Student: The target is a DNA-binding response regulator from Chitinophagaceae.

Its sequence: MKIKSILLADDHSIVRKGLRIIISDMLGFNDLEEVENCNMLMAALKKRSYTHLVLDMVLPDGHCIEVLPNIKSLYPDLIIAVFSQQEPSPYLSLLAQYGIKKFITKSSPEPVVINGLTDFLNEHKCDLYDGSVKQTPFDTLAQRELEVLHYLLIGNKPGDIANKLNISPQTVHTYTQRIMTKTNTENMVQLQRLAIVCGFINNRYY

The starting minibinder: MTLESIRAAQARYEAWRRANGDDPEKAAELVEALLTDDEEVLRRLGSDFADPEDRRLGIVAAFYYDLRESRRRRR

Structure prediction before any mutation:
């Protein structure tokens, strides 16, 4: 009855297979394909049309923030949910601006996962995220500041950030200063420590 | 498949894990057998998940177990 073509992007096989069974057996959607990384995701999107994407927030070859701008530019009608081990903060507002329709944490209770997928796949009006979001010093960052923050935290140099975001290196510097003012940090070491304390990155970045 | 049946399967899977000493190699063997519909291996491992509907419930139970255990270990 419902004609949906669903792409699942997650690098863990039990997650993909578990989601497939839930989506097929409980929700009745049987046109599913799976990919394991960002490169495979982009190749699959080029190869055929999909109506829905369920995207892991972090894949082996990139964070969803890095690919979503391109996906929305190339596939503006694609309806996207994020299914993530990590909490959405601080990036929830940025994900909403990229057109994400639903955010579901993997550790949510079973009814929350199933209801979230139901609302997403049937395109019901619903809140982007049903959980609570911890307040952090990063909550006041604007869209461009959040984009710059992401690349700063993974170690990109200002010139690389400028190229990725199509802005000048001087503009990157301005956003970096605004980030540090808003977070009450004085340098990159303090900013990274704050991000770890708030749970946005783990110690493995260091 | 219903939320009640999923929760019952989670309890069955957790009981099976305890009965087998929480051995990660046995758990991996069970999951592989569930994914390949290997009834002989499922019965040899002493699992209740041999029937086709129970097999799919077992996969979902293992899925939720893995997510919760991975989160607890990363804390």
């Amino acid at each position: 009855m419902k004609i949906k073509s669903i792409l699942l992007a997650d690098d863990h096989s039990i997650v993909r297979k578990g989601l497939r069974i839930i989506i097929s057996d409980m929700l009745g959607f049987n046109d599913l394909e799976e990919v394991e990384n960002c490169n495979m995701l982009m190749a699959a999107l080029k190869k055929r049309s999909y109506t829905h994407l369920v995207l892991d927030m972090v894949l082996p070859d990139g964070h969803c923030i890095e690919v979503l701008p391109n996906i929305k530019s190339l596939y503006p009608d694609l309806i996207i949910a994020v299914f993530s081990q990590q909490e959405p903060s601080p990036y929830l507002s940025l994900l909403a601006q990229y057109g994400i329709k639903k955010f579901i944490t993997k550790s949510s209770p079973e009814p929350v996962v199933i209801n979230g997928l139901t609302d997403f796949l049937n395109e019901h009006k619903c809140d982007l995220y049903d959980g609570s979001v911890k307040q952090t010093p990063f909550d006041t960052l604007a869209q461009r500041e959040l984009e710059v923050l992401h690349y700063l935290l993974i170690g990109n140099k200002p010139g690389d950030i400028a190229n990725k975001l199509n802005i000048s290196p001087q503009t990157v510097h301005t956003y970096t200063q605004r980030i540090m003012t808003k977070t009450n940090t004085e340098n990159m070491v303090q900013l990274q420590r704050l991000a770890i304390v708030c749970g946005f990155i783990n110690n493995r970045y260091y | 498949m219903t939320l009640e049946s999923i929760r019952a399967a989670q309890a069955r899977y957790e009981a099976w894990r305890r009965a087998n000493g929480d051995d990660p190699e046995k758990a991996a063997e069970l999951v592989e057998a569930l994914l390949t519909d290997d009834e002989e291996v499922l019965r040899r491992l002493g699992s209740d998940f041999a029937d086709p509907e129970d097999r799919r419930l077992g996969i979902v139970a293992a899925f939720y177990y893995d997510l919760r255990e991975s989160r607890r270990r990363r804390r």

All structures and binding effects here are computed predictions, not measurements.

What does A62G do in the binder's fourth helix?

Tutor: The starting design has no reliable placement on the target, so A62 has no known contacts. The replacement is expected to hurt, and the placement stays uncertain. Glycine may destabilize the helix. The starting design remains the parent, the best so far, on which each variant is built.

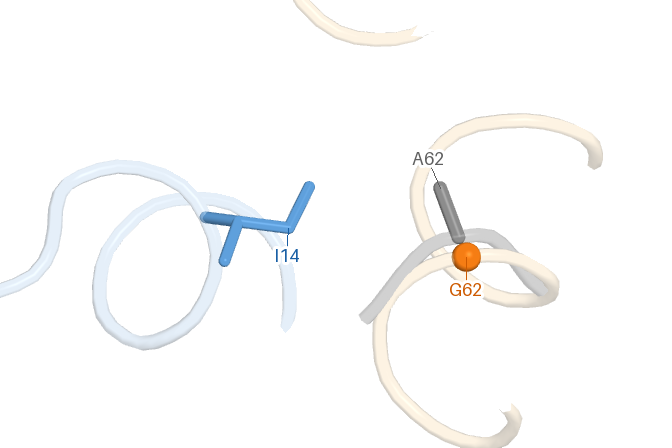
A62G near target I14, with the old side chain gray, the new one orange and target residues blue. The close-ups each come from a single predicted structure, whose polar contacts are dashed; a bond that most other predictions lack is treated as absent in the text.

Student: How about R71K, further along that helix?

Tutor: R71 has no assignable partners either. Predicted binding is weaker with lysine. The positive charge is preserved, but without a settled pose, contacts cannot explain the difference.

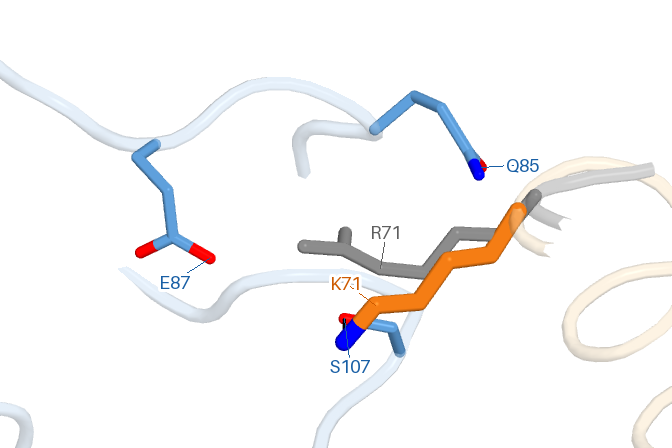
R71K with target Q85, E87 and S107.

Student: And V31S, in the second helix?

Tutor: V31 likewise has no defined contacts. This variant is more likely to bind, by the model, and becomes the parent. The binder now has a credible pose, yet S31 makes no consistent contact with the target. The benefit may be indirect, perhaps through how the binder's helices settle together.

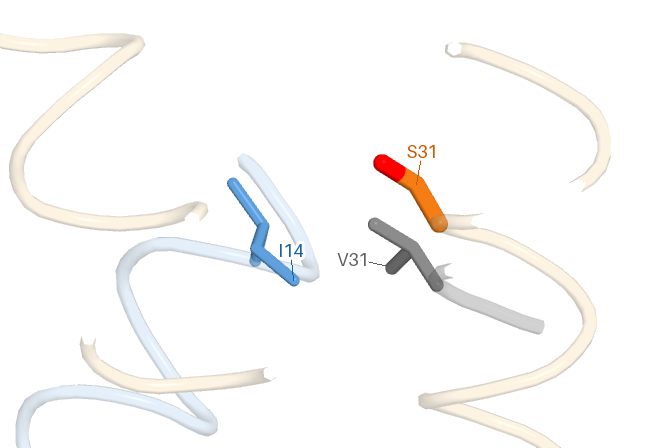
V31S with target I14.

Student: What happens with T2R, near the binder's N-terminus?

Tutor: T2 lies in a loop and only grazes target M26. Arginine is predicted to weaken binding, and the pose becomes uncertain. A long, charged side chain may be awkward beside that methionine, though so light a contact offers little evidence.

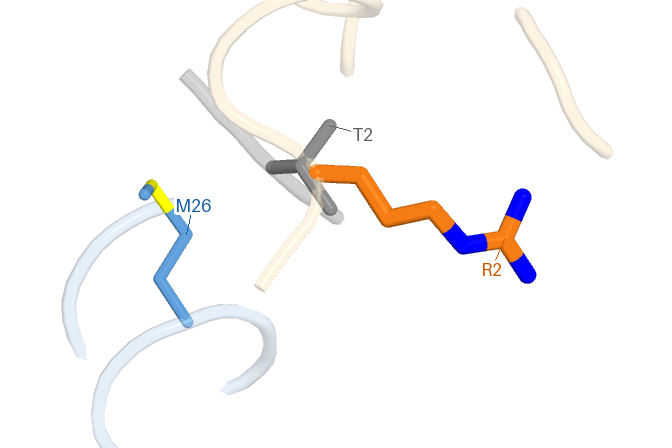
T2R laid onto the parent's pose, with target M26.

Student: What about Q10M, in the first helix?

Tutor: Q10 rests against target E110 and hydrogen-bonds to it. Predicted binding is about the same, so the parent keeps glutamine. Methionine still lies against E110 without the hydrogen bond, which suggests that a flexible side chain of similar size can do without that bond.

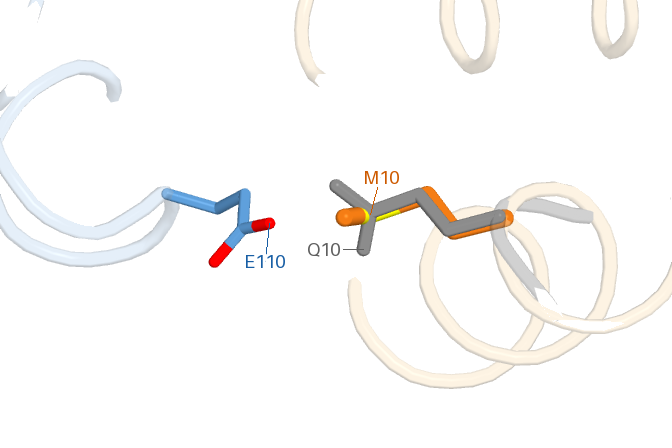
Q10M with target E110.

Student: What does Y64F do?

Tutor: Y64, on the fourth helix, touches target I22 and E110. Predicted binding is much stronger, and this variant becomes the parent. F64 keeps both contacts and adds target V113 and I114. Removing the hydroxyl probably lets the ring settle among these hydrophobic side chains without burying a polar group.

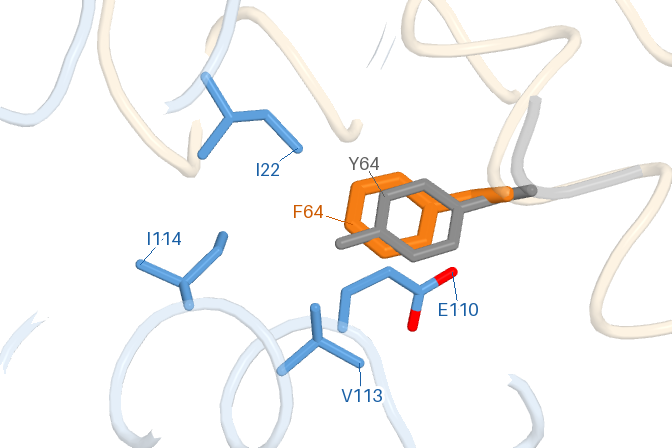
Y64F with target I22, E110, V113 and I114.

Student: And L67F, one helical turn further on?

Tutor: L67 leans on target K106. The model finds binding about equally likely, so leucine stays. Phenylalanine reaches target V15, Q85 and S107 as well as K106, but touching more residues brings no evident gain at this partly polar patch.

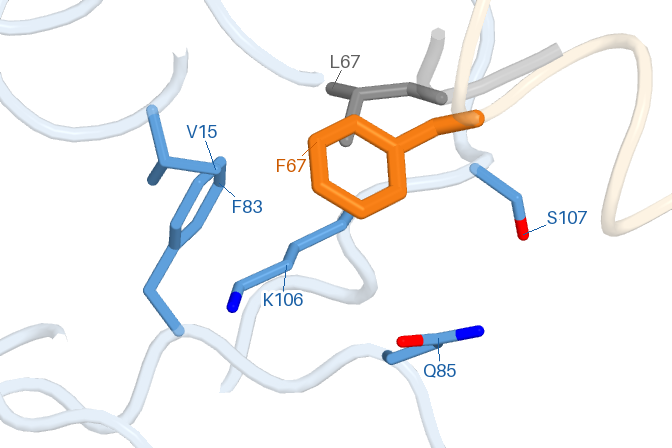
L67F with target V15, F83, Q85, K106 and S107.

Student: How does I59E fare?

Tutor: I59, also on the fourth helix, sits against target K17 and I21. Glutamate is expected to hurt badly, and the binder loses its defined placement. Pairing with the lysine might seem attractive, but isoleucine probably serves to cover I21 and the hydrocarbon stem of K17, a job that suits a carboxylate poorly.

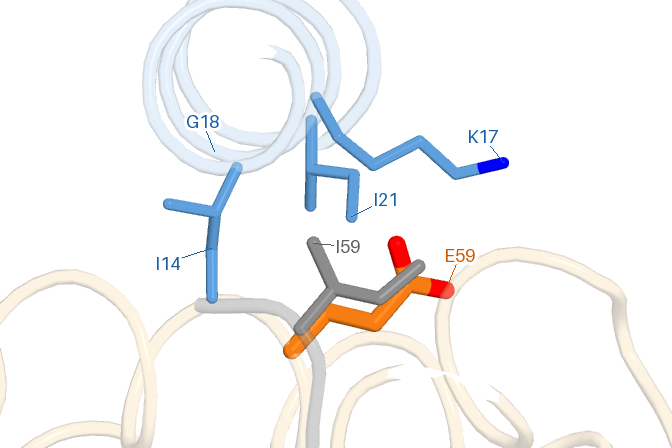
I59E with target I14, K17, G18 and I21.

Student: What about F64L?

Tutor: F64 contacts target I22, E110, V113 and I114. With leucine, the design is far less likely to bind, by the model. L64 retains only E110, although binder L3 gains a contact with target M26. Leucine is hydrophobic but apparently too small to fill the space the ring occupies.

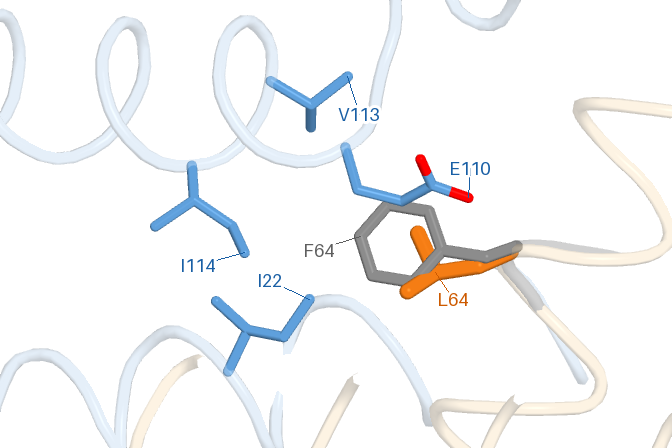
F64L with target I22, E110, V113 and I114.

Student: And F64R?

Tutor: This replaces the same ring, which lies among three hydrophobic target residues and E110. Arginine is predicted to weaken binding sharply, and no dependable pose remains. Any attraction to E110 seems unable to repay the cost of putting a charge into that greasy patch.

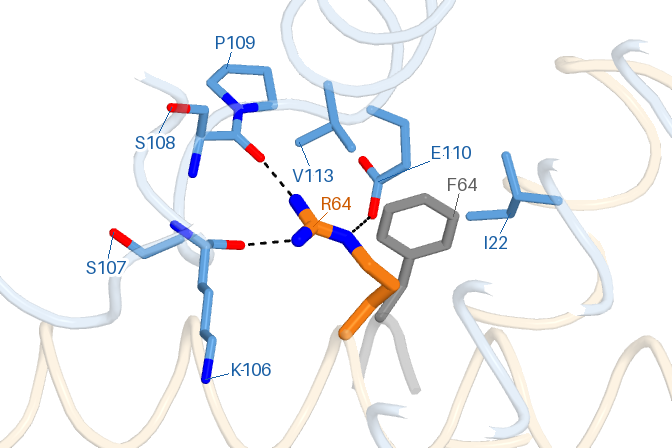
F64R with target I22, K106, S107, S108, P109, E110 and V113.

Student: What happens with L35F, in the second helix?

Tutor: L35 touches target S13, I14 and K17. Phenylalanine is expected to help greatly, and the variant becomes the parent. F35 itself contacts only K17, but other binder residues gain partners: E32 forms a salt bridge with K17, R56 hydrogen-bonds to target S24, and F63 meets I14. The ring may adjust how the helices sit on the target, spreading the benefit across the interface.

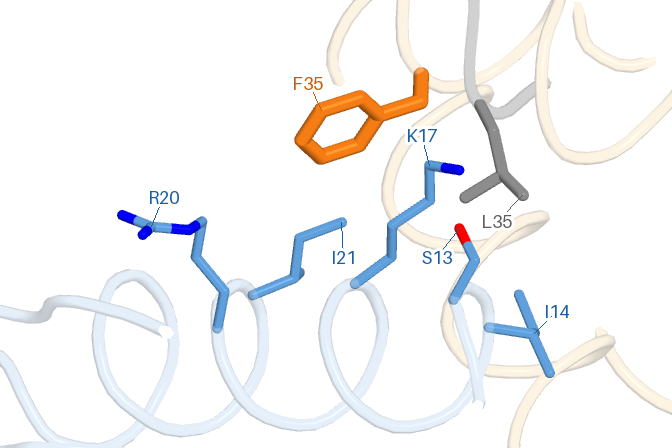
L35F with target S13, I14, K17, R20 and I21.

Student: How about I59H?

Tutor: I59 still covers target K17 and I21. Predicted binding is much weaker with histidine. H59 touches both residues, but binder R56 loses its hydrogen bond to S24, and binder A62 and F63 come away from I14. The flat, polar ring probably seats the helix less well. Together with the glutamate result, this suggests a need for a nonpolar side chain here.

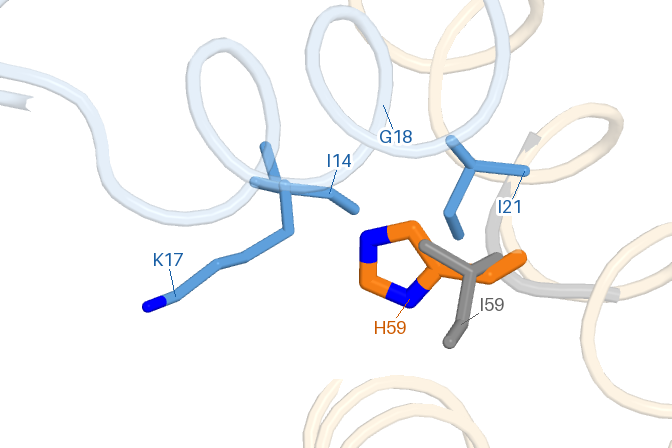
I59H with target I14, K17, G18 and I21.

Student: What does F63M do?

Tutor: F63, on the fourth helix, spans target I14, V15, G18, L19, I22 and F83. Methionine leaves predicted binding essentially unchanged, and the parent keeps F63. M63 holds on to the first four but loses I22 and F83, while binder F64 loses I114. A flexible hydrophobic side chain seems to cover enough of this patch.

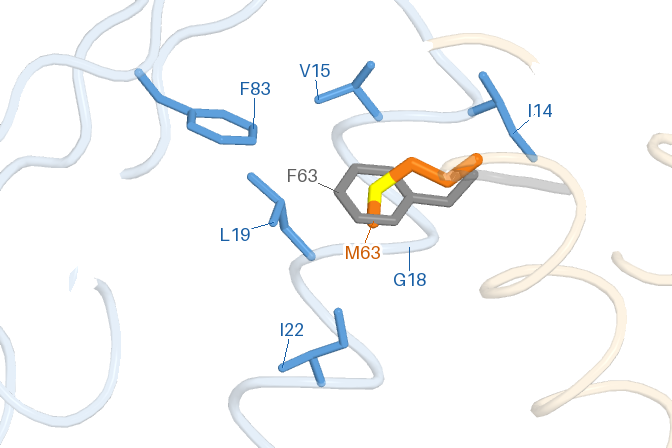
F63M with target I14, V15, G18, L19, I22 and F83.

Student: And D66H, on the same helix?

Tutor: D66 rests against target I14. The variant is much less likely to bind, by the model. H66 still touches I14, and binder F35 now does too. However, the salt bridge from binder E32 to K17 and the hydrogen bond from binder R56 to S24 disappear, and binder E53 sits close to target D25, another negative charge. The bulkier residue may shift the binder into a poorer electrostatic fit.

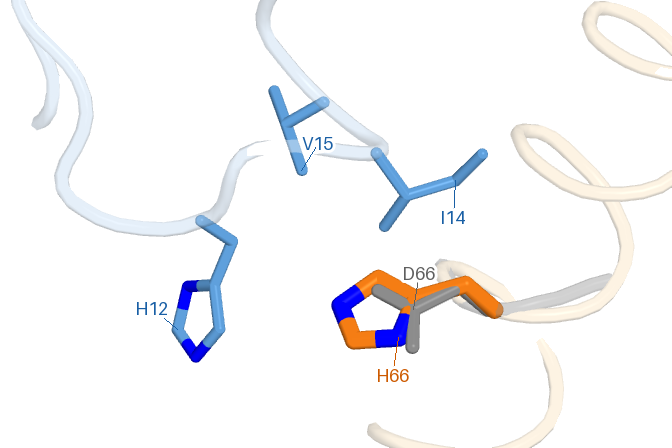
D66H with target H12, I14 and V15.

Student: What does L67F do now that the parent carries F35?

Tutor: L67 again contacts only target K106. This time predicted binding is weaker. F67 reaches V15, Q85, K106 and S107 as before, and binder R71 gains a hydrogen bond to the S107 backbone. But binder R56 loses its bond to S24, F64 loses I114, and D66 loses I14. The ring's contacts apparently come at its neighbors' expense in this parent, so a replacement that is neutral in one setting can be costly in another.

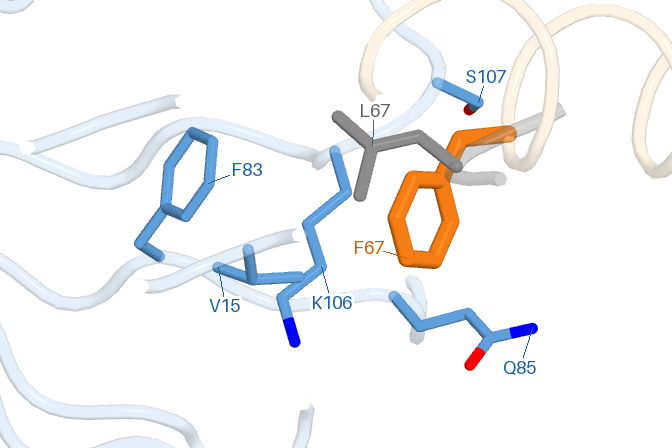
L67F in the parent carrying F35, with target V15, F83, Q85, K106 and S107.

Student: What about Q10Y?

Tutor: Q10 still lies against target E110 and hydrogen-bonds to it. Tyrosine is predicted to weaken binding greatly. Y10 hardly reaches E110, and binder E32, R56 and D66 lose their respective links to K17, S24 and I14. Since methionine is tolerated in an earlier parent without the hydrogen bond, the rigid, bulky ring is the likelier problem.

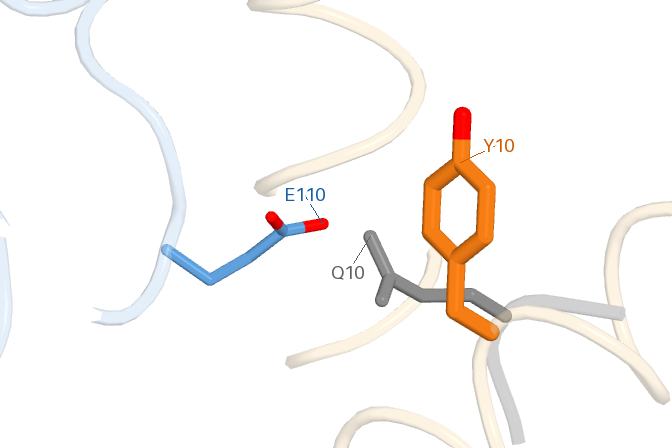
Q10Y with target E110.

Student: And F64Y in this parent?

Tutor: F64 sits against target I22, E110, V113 and I114. Restoring tyrosine is expected to hurt severely, and the pose becomes unreliable. The only difference is a hydroxyl, which again seems poorly suited to this largely hydrophobic site.

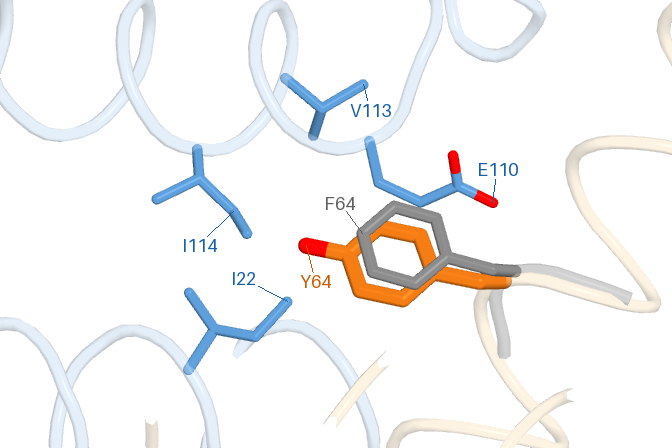
F64Y laid onto the parent's pose, with target I22, E110, V113 and I114.

Student: Which design comes out best overall?

Tutor: The one carrying V31S+L35F+Y64F. It is far more likely to bind than the starting design, by the model, and its interface is predicted with confidence.

Its sequence: MTLESIRAAQARYEAWRRANGDDPEKAAELSEALFTDDEEVLRRLGSDFADPEDRRLGIVAAFFYDLRESRRRRR

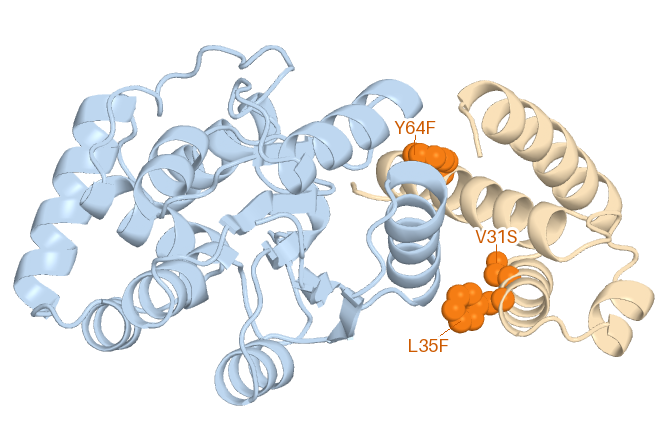
The whole final complex, with the target pale blue, the binder pale orange and the side chains that differ from the start as orange spheres.

Student: So what does this target want from a binder?

Tutor: The predictions favor a helix that lays nonpolar side chains over the target's hydrophobic helical surface. Binder position 64 does best with phenylalanine against target I22, V113 and I114. Position 63 takes phenylalanine or methionine over I14, V15, G18 and L19, and position 59 favors isoleucine against K17 and I21. On the second helix, they favor phenylalanine at 35 and serine at 31, both probably acting in part indirectly.

Around that core, the modelled interface pairs opposite charges: binder E32 with target K17, R56 with D25, and R68 with E110. R56 also hydrogen-bonds to S24. These pairings are not tested by direct replacement, though several variants with weaker predicted binding lose the link to K17 or S24. Position 10 suits a flexible side chain such as glutamine or methionine beside E110.

The predictions argue against charged or polar side chains at 59 and 64, a smaller one at 64, and rings at 10, 66 and 67. Less clearly, they disfavor arginine at 2, glycine at 62 and lysine at 71. They favor side chains that fit their own patch while leaving the rest of the interface seated, even over those that touch more of the target.